# Fitting a minibinder to the loops of an SCP domain

A site built largely from loops poses a mixed chemical problem: exposed backbone groups, flexible lysines and hydrophobic side chains lie close together, and a binder must compete with water for the polar ones. Here the site belongs to an SCP domain-containing protein from the willistoni subgroup, and the binder is a helical protein of 63 residues.

Target sequence: MEFCFPTDIAKNDSGFNKDILNEHNRLRQLHGVPDLKLDDELSKGCQAYAEELAVKDKMVHSKGANNGEFGENLAFRTHDLLHCVQSWYDEIELYNFKKGGYQKGTGHFTAVVWKATTRLGVGHKKNEVSKKVYIVARYLPTGNVIGLFAKNVPKPLK

Starting binder: ELTLDEIMKEFREELGDYDDSDDSIVEFFEERRGDFSPEVQELFEKMTFHQAASYLRKELEEQ

In silico complex, binder last:
């Protein structure tokens, strides 16, 4: 007699989303900015969009992000899915804190640490053909507002 | 103080040194924001990166 355990469901959306939240908050604490809270409604939108991206097998920002309705970070990975947050954050290496403002190649980092953002939504979906897992993070209030970078992207605490 | 038309003219003249990605277009304008008229500065400072990129692309296409 064999017992089957639930497969693949052990990586449920709430567990993954919480892990992504915890990685955000670890990195935000390095900058002395408040922790985010996971938002279930925002996460529903993230999940729907991750499913859309996975079907398309293509990484493109949503209409809502382009219209400024929320901040949005996208990634795809085939393994070590939680590392997407560190990969977004690592753009800090390109960011000049004395200059402020938007800087090329740093938009994922600034979204992660945006001080005024309070809520996080998360979703993910695997394309079974390409094996890419599409990961969607959304931020409310939106970050990356042209005039507000210096106020919202403080340098790390020392 | 530069008007938007003057700024877009400068960007077109320097396009060979910049790719036309959203990143490059917005960075070009951020580096020169202190030179803009107050009206142009106020217009962009409330936009997100994506809104600014979309706006500037439309301006490039219309001239």
């Amino acid at each position: 007699m064999e017992f089957c355990f639930p497969t693949d469901i052990a990586k449920n959306d709430s567990g993954f989303n919480k892990d992504i939240l915890n990685e955000h908050n670890r990195l935000r604490q390095l900058h002395g900015v408040p922790d985010l809270k996971l938002d279930d409604e925002l996460s529903k939108g993230c999940q729907a969009y991750a499913e859309e991206l996975a079907v398309k097998d293509k990484m493109v920002h949503s209409k809502g992000a382009n219209n400024g309705e929320f901040g949005e970070n996208l990634a795809f990975r085939t393994h070590d899915l939680l590392h997407c947050v560190q990969s977004w954050y690592d753009e800090i290496e390109l960011y000049n804190f004395k200059k402020g403002g938007y800087q090329k190649g740093t938009g994922h980092f600034t979204a992660v640490v945006w001080k005024a953002t309070t809520r996080l939504g998360v979703g993910h979906k695997k394309n079974e053909v390409s094996k890419k897992v599409y990961i969607v993070a959304r931020y409310l209030p939106t970050g990356n507002v042209i005039g507000l970078f210096a106020k919202n992207v403080p340098k790390p605490l020392k | 103080e530069l008007t938007l038309d003057e700024i877009m003219k400068e960007f077109r003249e320097e396009l060979g040194d910049y790719d036309d990605s959203d990143d490059s277009i917005v960075e070009f304008f951020e580096e020169r924001r202190g030179d803009f008229s107050p009206e142009v500065q106020e217009l962009f400072e409330k936009m997100t990166f994506h809104q600014a990129a979309s706006y500037l692309r439309k301006e490039l296409e219309e001239q």

All structures and binding outcomes are computed predictions, not measurements. Each candidate is made from, and compared with, the best design so far, called the incumbent. Residues belong to the binder unless assigned to the target.

## The helix 3 and helix 2 contacts

The first candidate combines Glu45→Asp in helix 3 with Ser54→Arg in helix 4. Glu45 shares a backbone hydrogen bond with target Gly147, while Ser54 has no steady contact. In this variant, the predicted interaction is strengthened, and both edits are kept. Asp45 retains the bond and also rests against that glycine. Arg54 reaches target Asn66 and hydrogen-bonds to target Asn67. Its added reach plausibly helps, although either edit could be responsible.

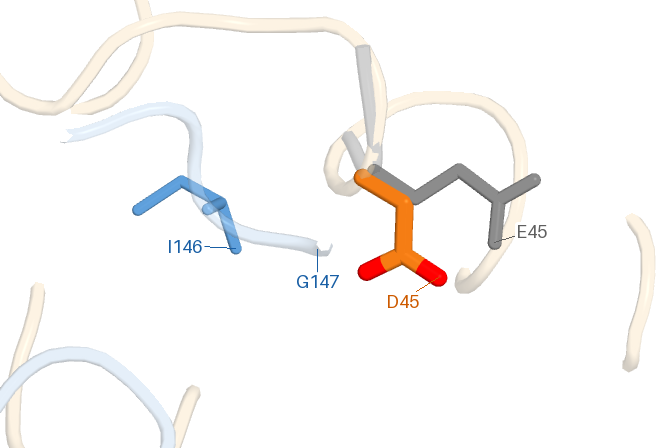
Glu45→Asp beside target Ile146 and Gly147, with the old side chain gray, the new one orange and target residues blue. Each close-up shows one of several predicted models, with close polar atoms joined by dashes; the text counts only contacts that most of the models share.

Ser24→Ala and Glu27→Arg alter two helix 2 residues that hydrogen-bond to target Lys104, the glutamate through that lysine's backbone. With these edits, the modelled association seems to deteriorate sharply. No reliable bound arrangement emerges. Removing a hydroxyl and placing a positive charge near the lysine are both plausible causes.

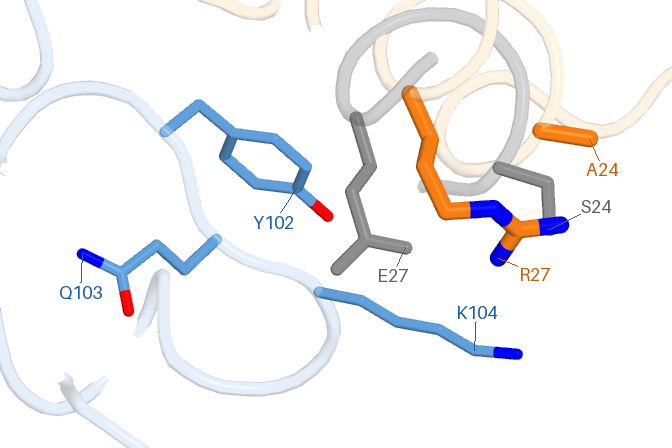
Glu27→Arg and Ser24→Ala near target Tyr102, Gln103 and Lys104.

Asp23→Glu lengthens a helix 2 residue that hydrogen-bonds to target Tyr102 and touches target Lys104; Met47→Leu changes a loop residue whose backbone pairs with target Ile146. Carrying both, the binder forms a predicted interaction stronger than the incumbent's, and replaces it. Glu23 lies against both former partners and hydrogen-bonds to the backbone of target Gly105, which the extra methylene probably brings within reach. Leu47 preserves the backbone pairing.

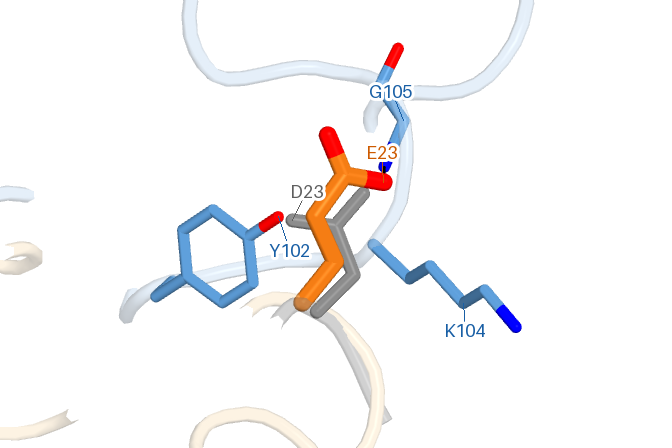
Asp23→Glu with target Tyr102, Lys104 and Gly105.

## Around target Tyr102 and Ile146

Val26→Arg in helix 2 and Phe49→Thr in helix 4 replace two residues that lean on target Tyr102. Judged against the incumbent, they confer greatly diminished predicted binding. The binder cannot be placed with confidence, perhaps because the tyrosine loses hydrophobic cover from both helices.

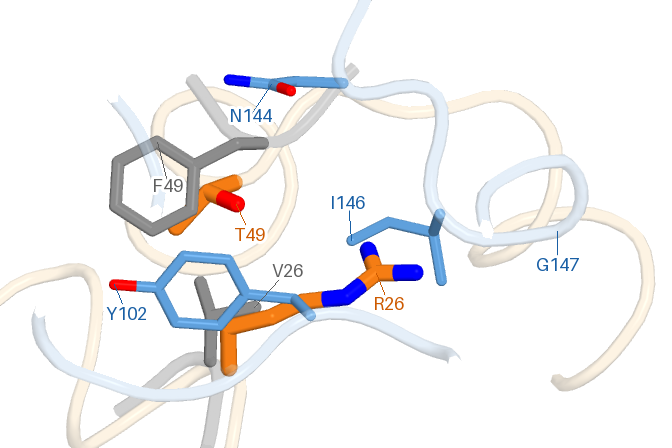
Phe49→Thr and Val26→Arg, overlaid on the incumbent's pose, with target Tyr102, Asn144, Ile146 and Gly147.

The next candidate pairs Arg33→Trp in helix 2 with His50→Tyr in helix 4. Arg33 now only grazes target Ile146, whereas His50 nestles against target His61, Ala65 and Asn66. Carrying these edits, the binder is predicted to bind far worse than the incumbent. No dependable pose results, so crowding by the larger rings remains a conjecture.

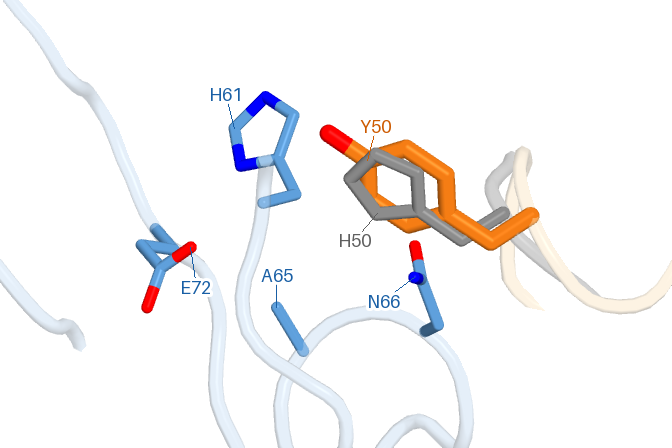
His50→Tyr among target His61, Ala65, Asn66 and Glu72.

Glu23→Ala shortens the side chain bonded to target Gly105, and Arg33→Lys changes the marginal contact with target Ile146. In this variant, the computed interaction is weakened. Ala23 still touches target Tyr102 and Lys104 but lacks the hydrogen bond, while Lys33 remains peripheral. The missing bond is the likelier cause.

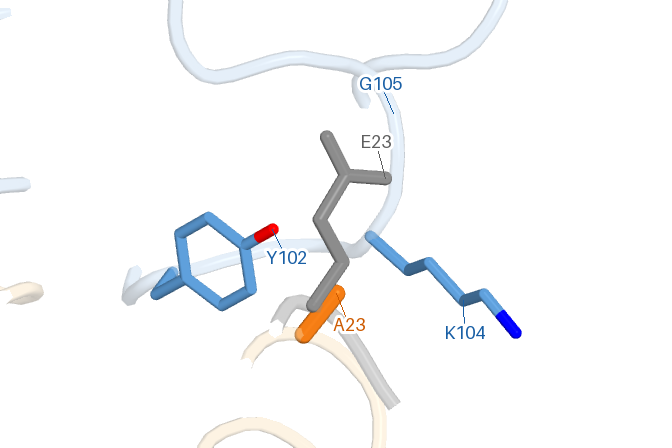
Glu23→Ala beside target Tyr102, Lys104 and Gly105.

Phe29→Tyr and Glu30→Val are neighbors in helix 2. Phe29 contacts target Ile146; Glu30 touches target Gly101 and Tyr102, bonding to the latter's backbone. With both edits, the modelled association seems to improve, and they carry forward. Both new residues merely brush the target, and Glu23 leaves target Tyr102, but Glu31 gains a salt bridge to target Lys99. A small shift of the helix may explain a gain that the edited contacts do not.

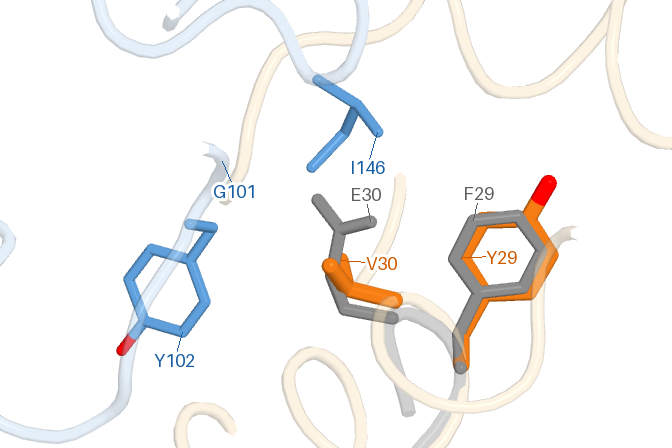
Glu30→Val and Phe29→Tyr near target Gly101, Tyr102 and Ile146.

## Helix 4 and its surroundings

Leu15→Tyr in helix 1 and Lys58→Arg in helix 4 change residues without steady target contacts. Carrying them, the binder forms a computed interaction stronger than the incumbent's, and both are retained. Neither new residue engages the target, so the contacts do not explain the result.

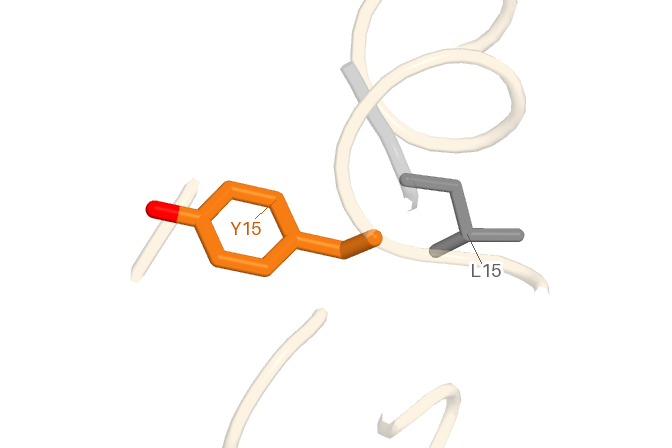
Leu15→Tyr, with no target residue close enough to draw.

One candidate joins Glu31→Lys, Asp45→Leu, His50→Arg and Arg54→Ser. On the target, the old residues respectively engage Lys99, Gly147, the His61/Ala65/Asn66 patch and the Asn66/Asn67 pair. Judged against the incumbent, the set confers much poorer predicted binding. Lys31 loses the salt bridge, Ser54 loses the bond to target Asn67, and Arg50 hydrogen-bonds to target His61 instead of Asn66. Leu45 keeps its contacts, but Glu27 loses its bond to target Lys104. The polar losses probably add up.

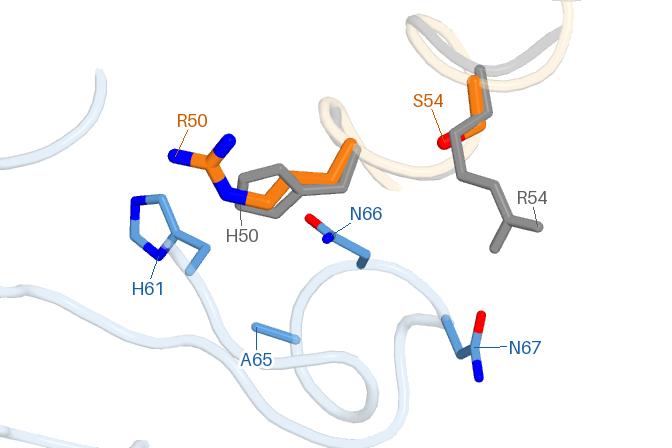
His50→Arg and Arg54→Ser with target His61, Ala65, Asn66 and Asn67.

Val30→Ile enlarges a residue that skims target Tyr102 and Ile146, while His50→Ile replaces the histidine hydrogen-bonded to target Asn66. Carrying both, the binder is expected to bind far worse than the incumbent. Ile30 settles against target Ile146, and Ile50 retains the histidine's neighbors without its hydrogen bond. This partly polar patch may suit a flat, polar ring better than a branched hydrocarbon.

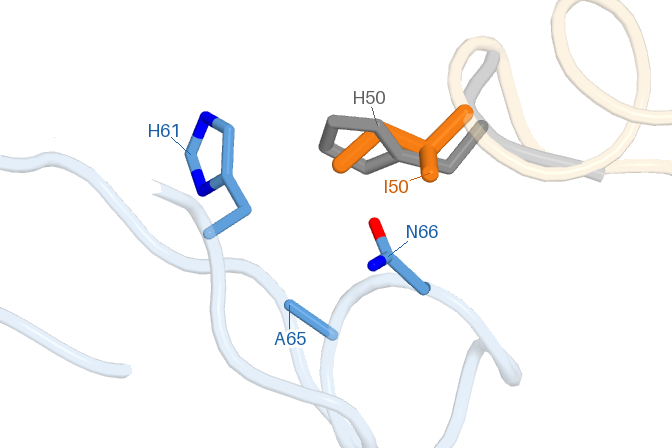
His50→Ile against target His61, Ala65 and Asn66.

The loop edits Asp19→Glu and Thr48→Leu accompany Phe49→Val and His50→Met. Asp19 forms a salt bridge with target Lys104, Thr48 lightly touches target Gly68 and Thr142 through Ile146, and the two rings meet target Tyr102 and the target's His61 patch. In this variant, the predicted interaction is severely weakened. No trustworthy placement is found. Losing both rings is a likely cause, though the loop edits may contribute.

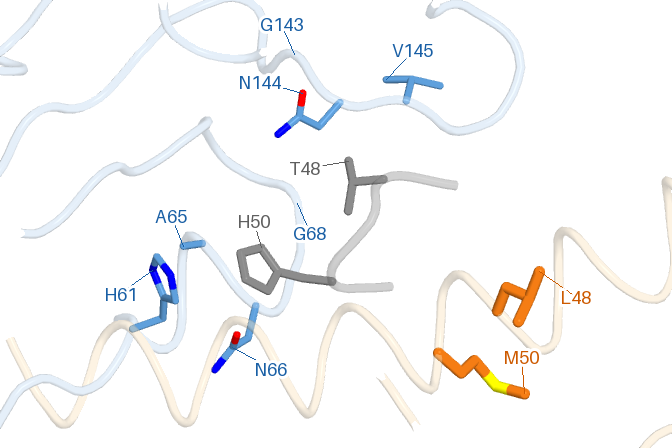
His50→Met and Thr48→Leu, overlaid on the incumbent's pose, near target His61, Ala65, Asn66, Gly68 and Gly143 through Val145.

## The target's Lys104 and Gly147 loops

Ser24→Tyr and Leu47→Phe put rings in place of the serine bonded to target Lys104 and the leucine paired with the backbone of target Ile146. With these edits, the modelled association seems to deteriorate. Phe47 keeps the pairing, but Tyr24 touches the lysine without a hydrogen bond, and Asp19 loses its salt bridge. A small hydroxyl side chain probably fits position 24 better.

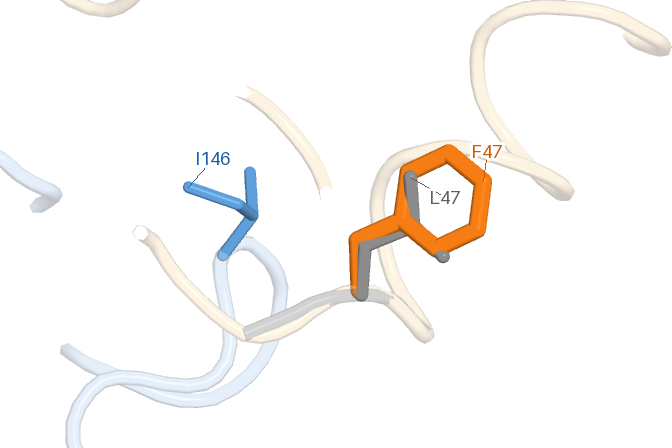
Leu47→Phe beside target Ile146.

Ser24→Trp and Glu27→Lys replace two hydrogen-bond partners of target Lys104; Glu27 also contacts target Tyr102. Carrying them, the binder forms a predicted interaction far weaker than the incumbent's. Trp24 has no steady contact, Lys27 merely lies against the target lysine, and the salt bridges from Asp19 and Glu31 disappear. As with Arg27, charge repulsion is plausible, but position 24 changes in both cases.

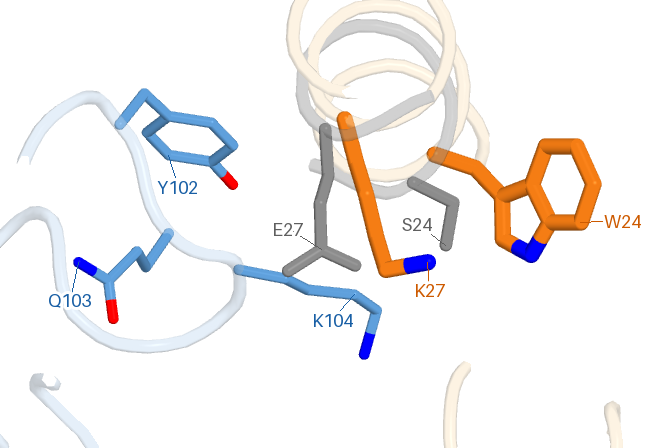
Glu27→Lys and Ser24→Trp near target Tyr102, Gln103 and Lys104.

Asp45→Glu and Arg54→Ser restore the starting residues at the contacts with target Gly147 and target Asn66/Asn67. Judged against the incumbent, they confer diminished predicted binding. Glu45 keeps the aspartate's contacts, whereas Ser54 no longer engages the target. This suggests, without isolating it, that the arginine matters more.

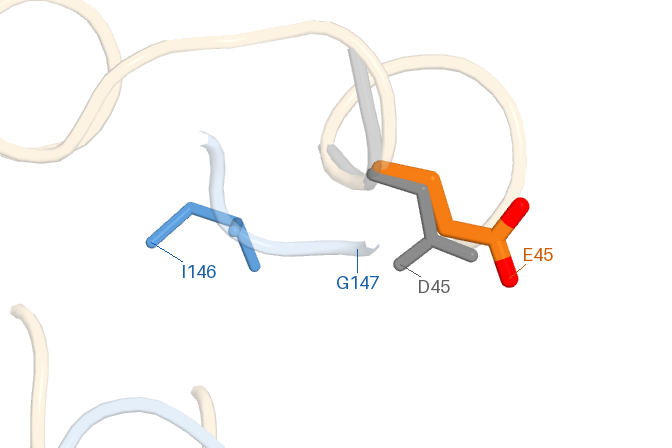
Asp45→Glu with target Ile146 and Gly147.

Leu47→Tyr and Phe49→Tyr alter residues whose backbones pair with target Ile146 and Asn144, respectively; Phe49 also meets target Tyr102. Carrying both tyrosines, the binder is predicted to bind worse than the incumbent. These contacts all persist and leave the decline unexplained, although partly burying a hydroxyl could be costly.

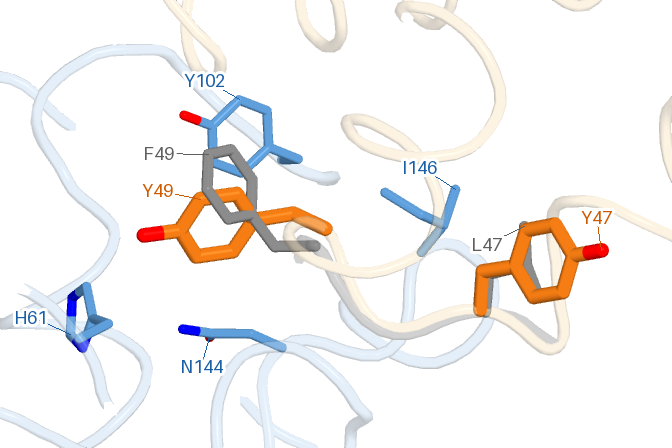
Phe49→Tyr and Leu47→Tyr among target His61, Tyr102, Asn144 and Ile146.

## The scaffold and the polar contacts

Ile7→Leu in helix 1, Asp20→Val and Phe36→Val in loops, and Glu59→Val in helix 4 all change residues lacking steady target contacts. In this variant, the computed interaction is strengthened, and the edits are adopted. None of the new residues engages the target. Elsewhere, Glu23 gains contact with target Lys104 while Asp19 loses its salt bridge, which therefore appears dispensable. Any benefit is presumably indirect.

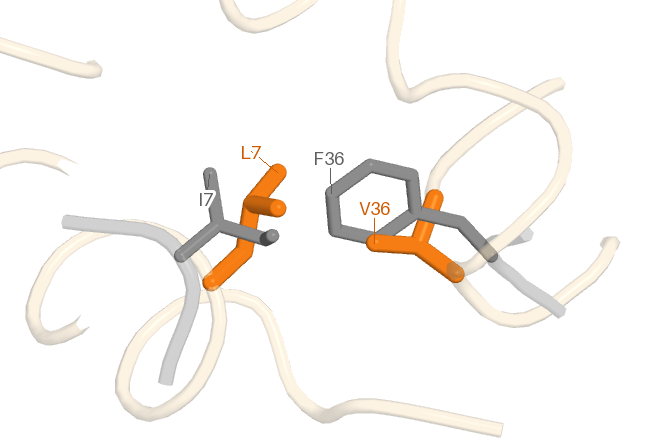
Ile7→Leu and Phe36→Val, with no target residue near enough to show.

Glu23→Val, Asp45→Asn, Lys46→Gln and Gln51→Val come together. Glu23, Asp45 and helix 4's Gln51 bond to the target backbone at Gly105, Gly147 and Asn67, respectively, while Lys46 in helix 3 grazes target Val145. With these edits, the modelled association seems to deteriorate greatly. Asn45 and Gln46 preserve their contacts, but both valines forfeit hydrogen bonds, and Ser24 and Glu27 lose theirs to target Lys104. Short nonpolar side chains probably cannot sustain this network.

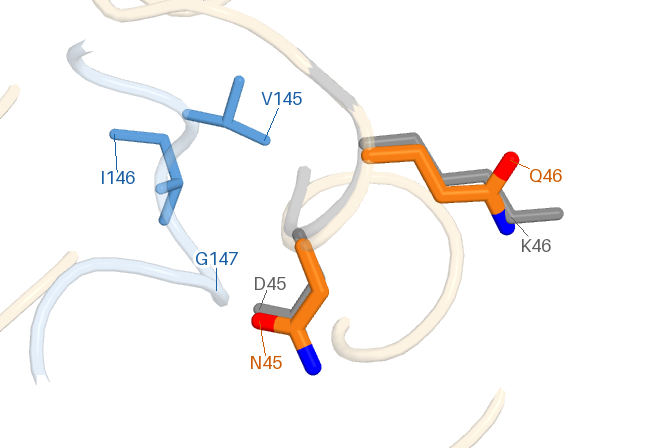
Asp45→Asn and Lys46→Gln beside target Val145, Ile146 and Gly147.

## The whole interface

The best design is the candidate that adds Ile7→Leu, Asp20→Val, Phe36→Val and Glu59→Val. It inherits Leu15→Tyr, Asp23→Glu, Phe29→Tyr, Glu30→Val, Glu45→Asp, Met47→Leu, Ser54→Arg and Lys58→Arg. Its interface is confidently modelled, and its predicted binding is far better than the starting binder's.

Final sequence: ELTLDELMKEFREEYGDYDVSDESIVEFYVERRGDVSPEVQELFDKLTFHQAARYLRRVLEEQ

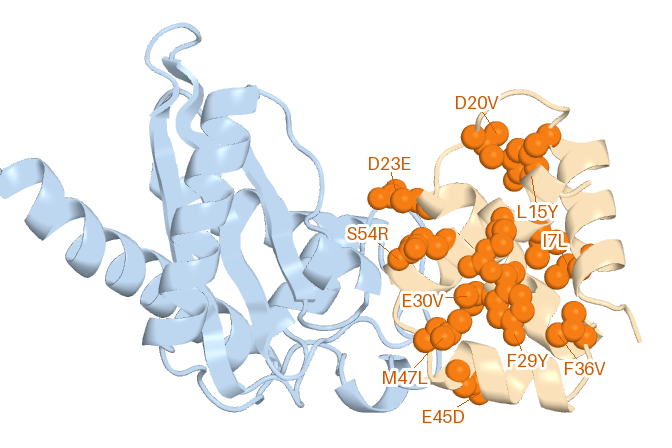
The final complex, with the target pale blue, the binder pale orange and side chains that differ from the start as orange spheres.

Because edits always come in groups, preferences at single positions are inferences. Along helix 2, the predictions favor Glu23 reaching the backbone of target Gly105, small Ser24 and acidic Glu27 at target Lys104, and Glu31 opposite target Lys99. They favor hydrophobic cover beside these polar contacts: Val26 and Phe49 on target Tyr102, and Val30 and Ala52 on target Ile146.

Positions 45, 47 and 49 hold the target's Asn144 to Gly147 loop through backbone bonds, with Asp, Leu and Phe the favored side chains. Helix 4 does best with a histidine ring at 50 and long polar side chains, Gln51 and Arg54, bonding to target Asn67. The predictions disfavor designs with positive charge at 27 or 31, bulky rings at 24 or 47, short nonpolar residues at 23 or 51, or any of the tested replacements for Phe49 and His50.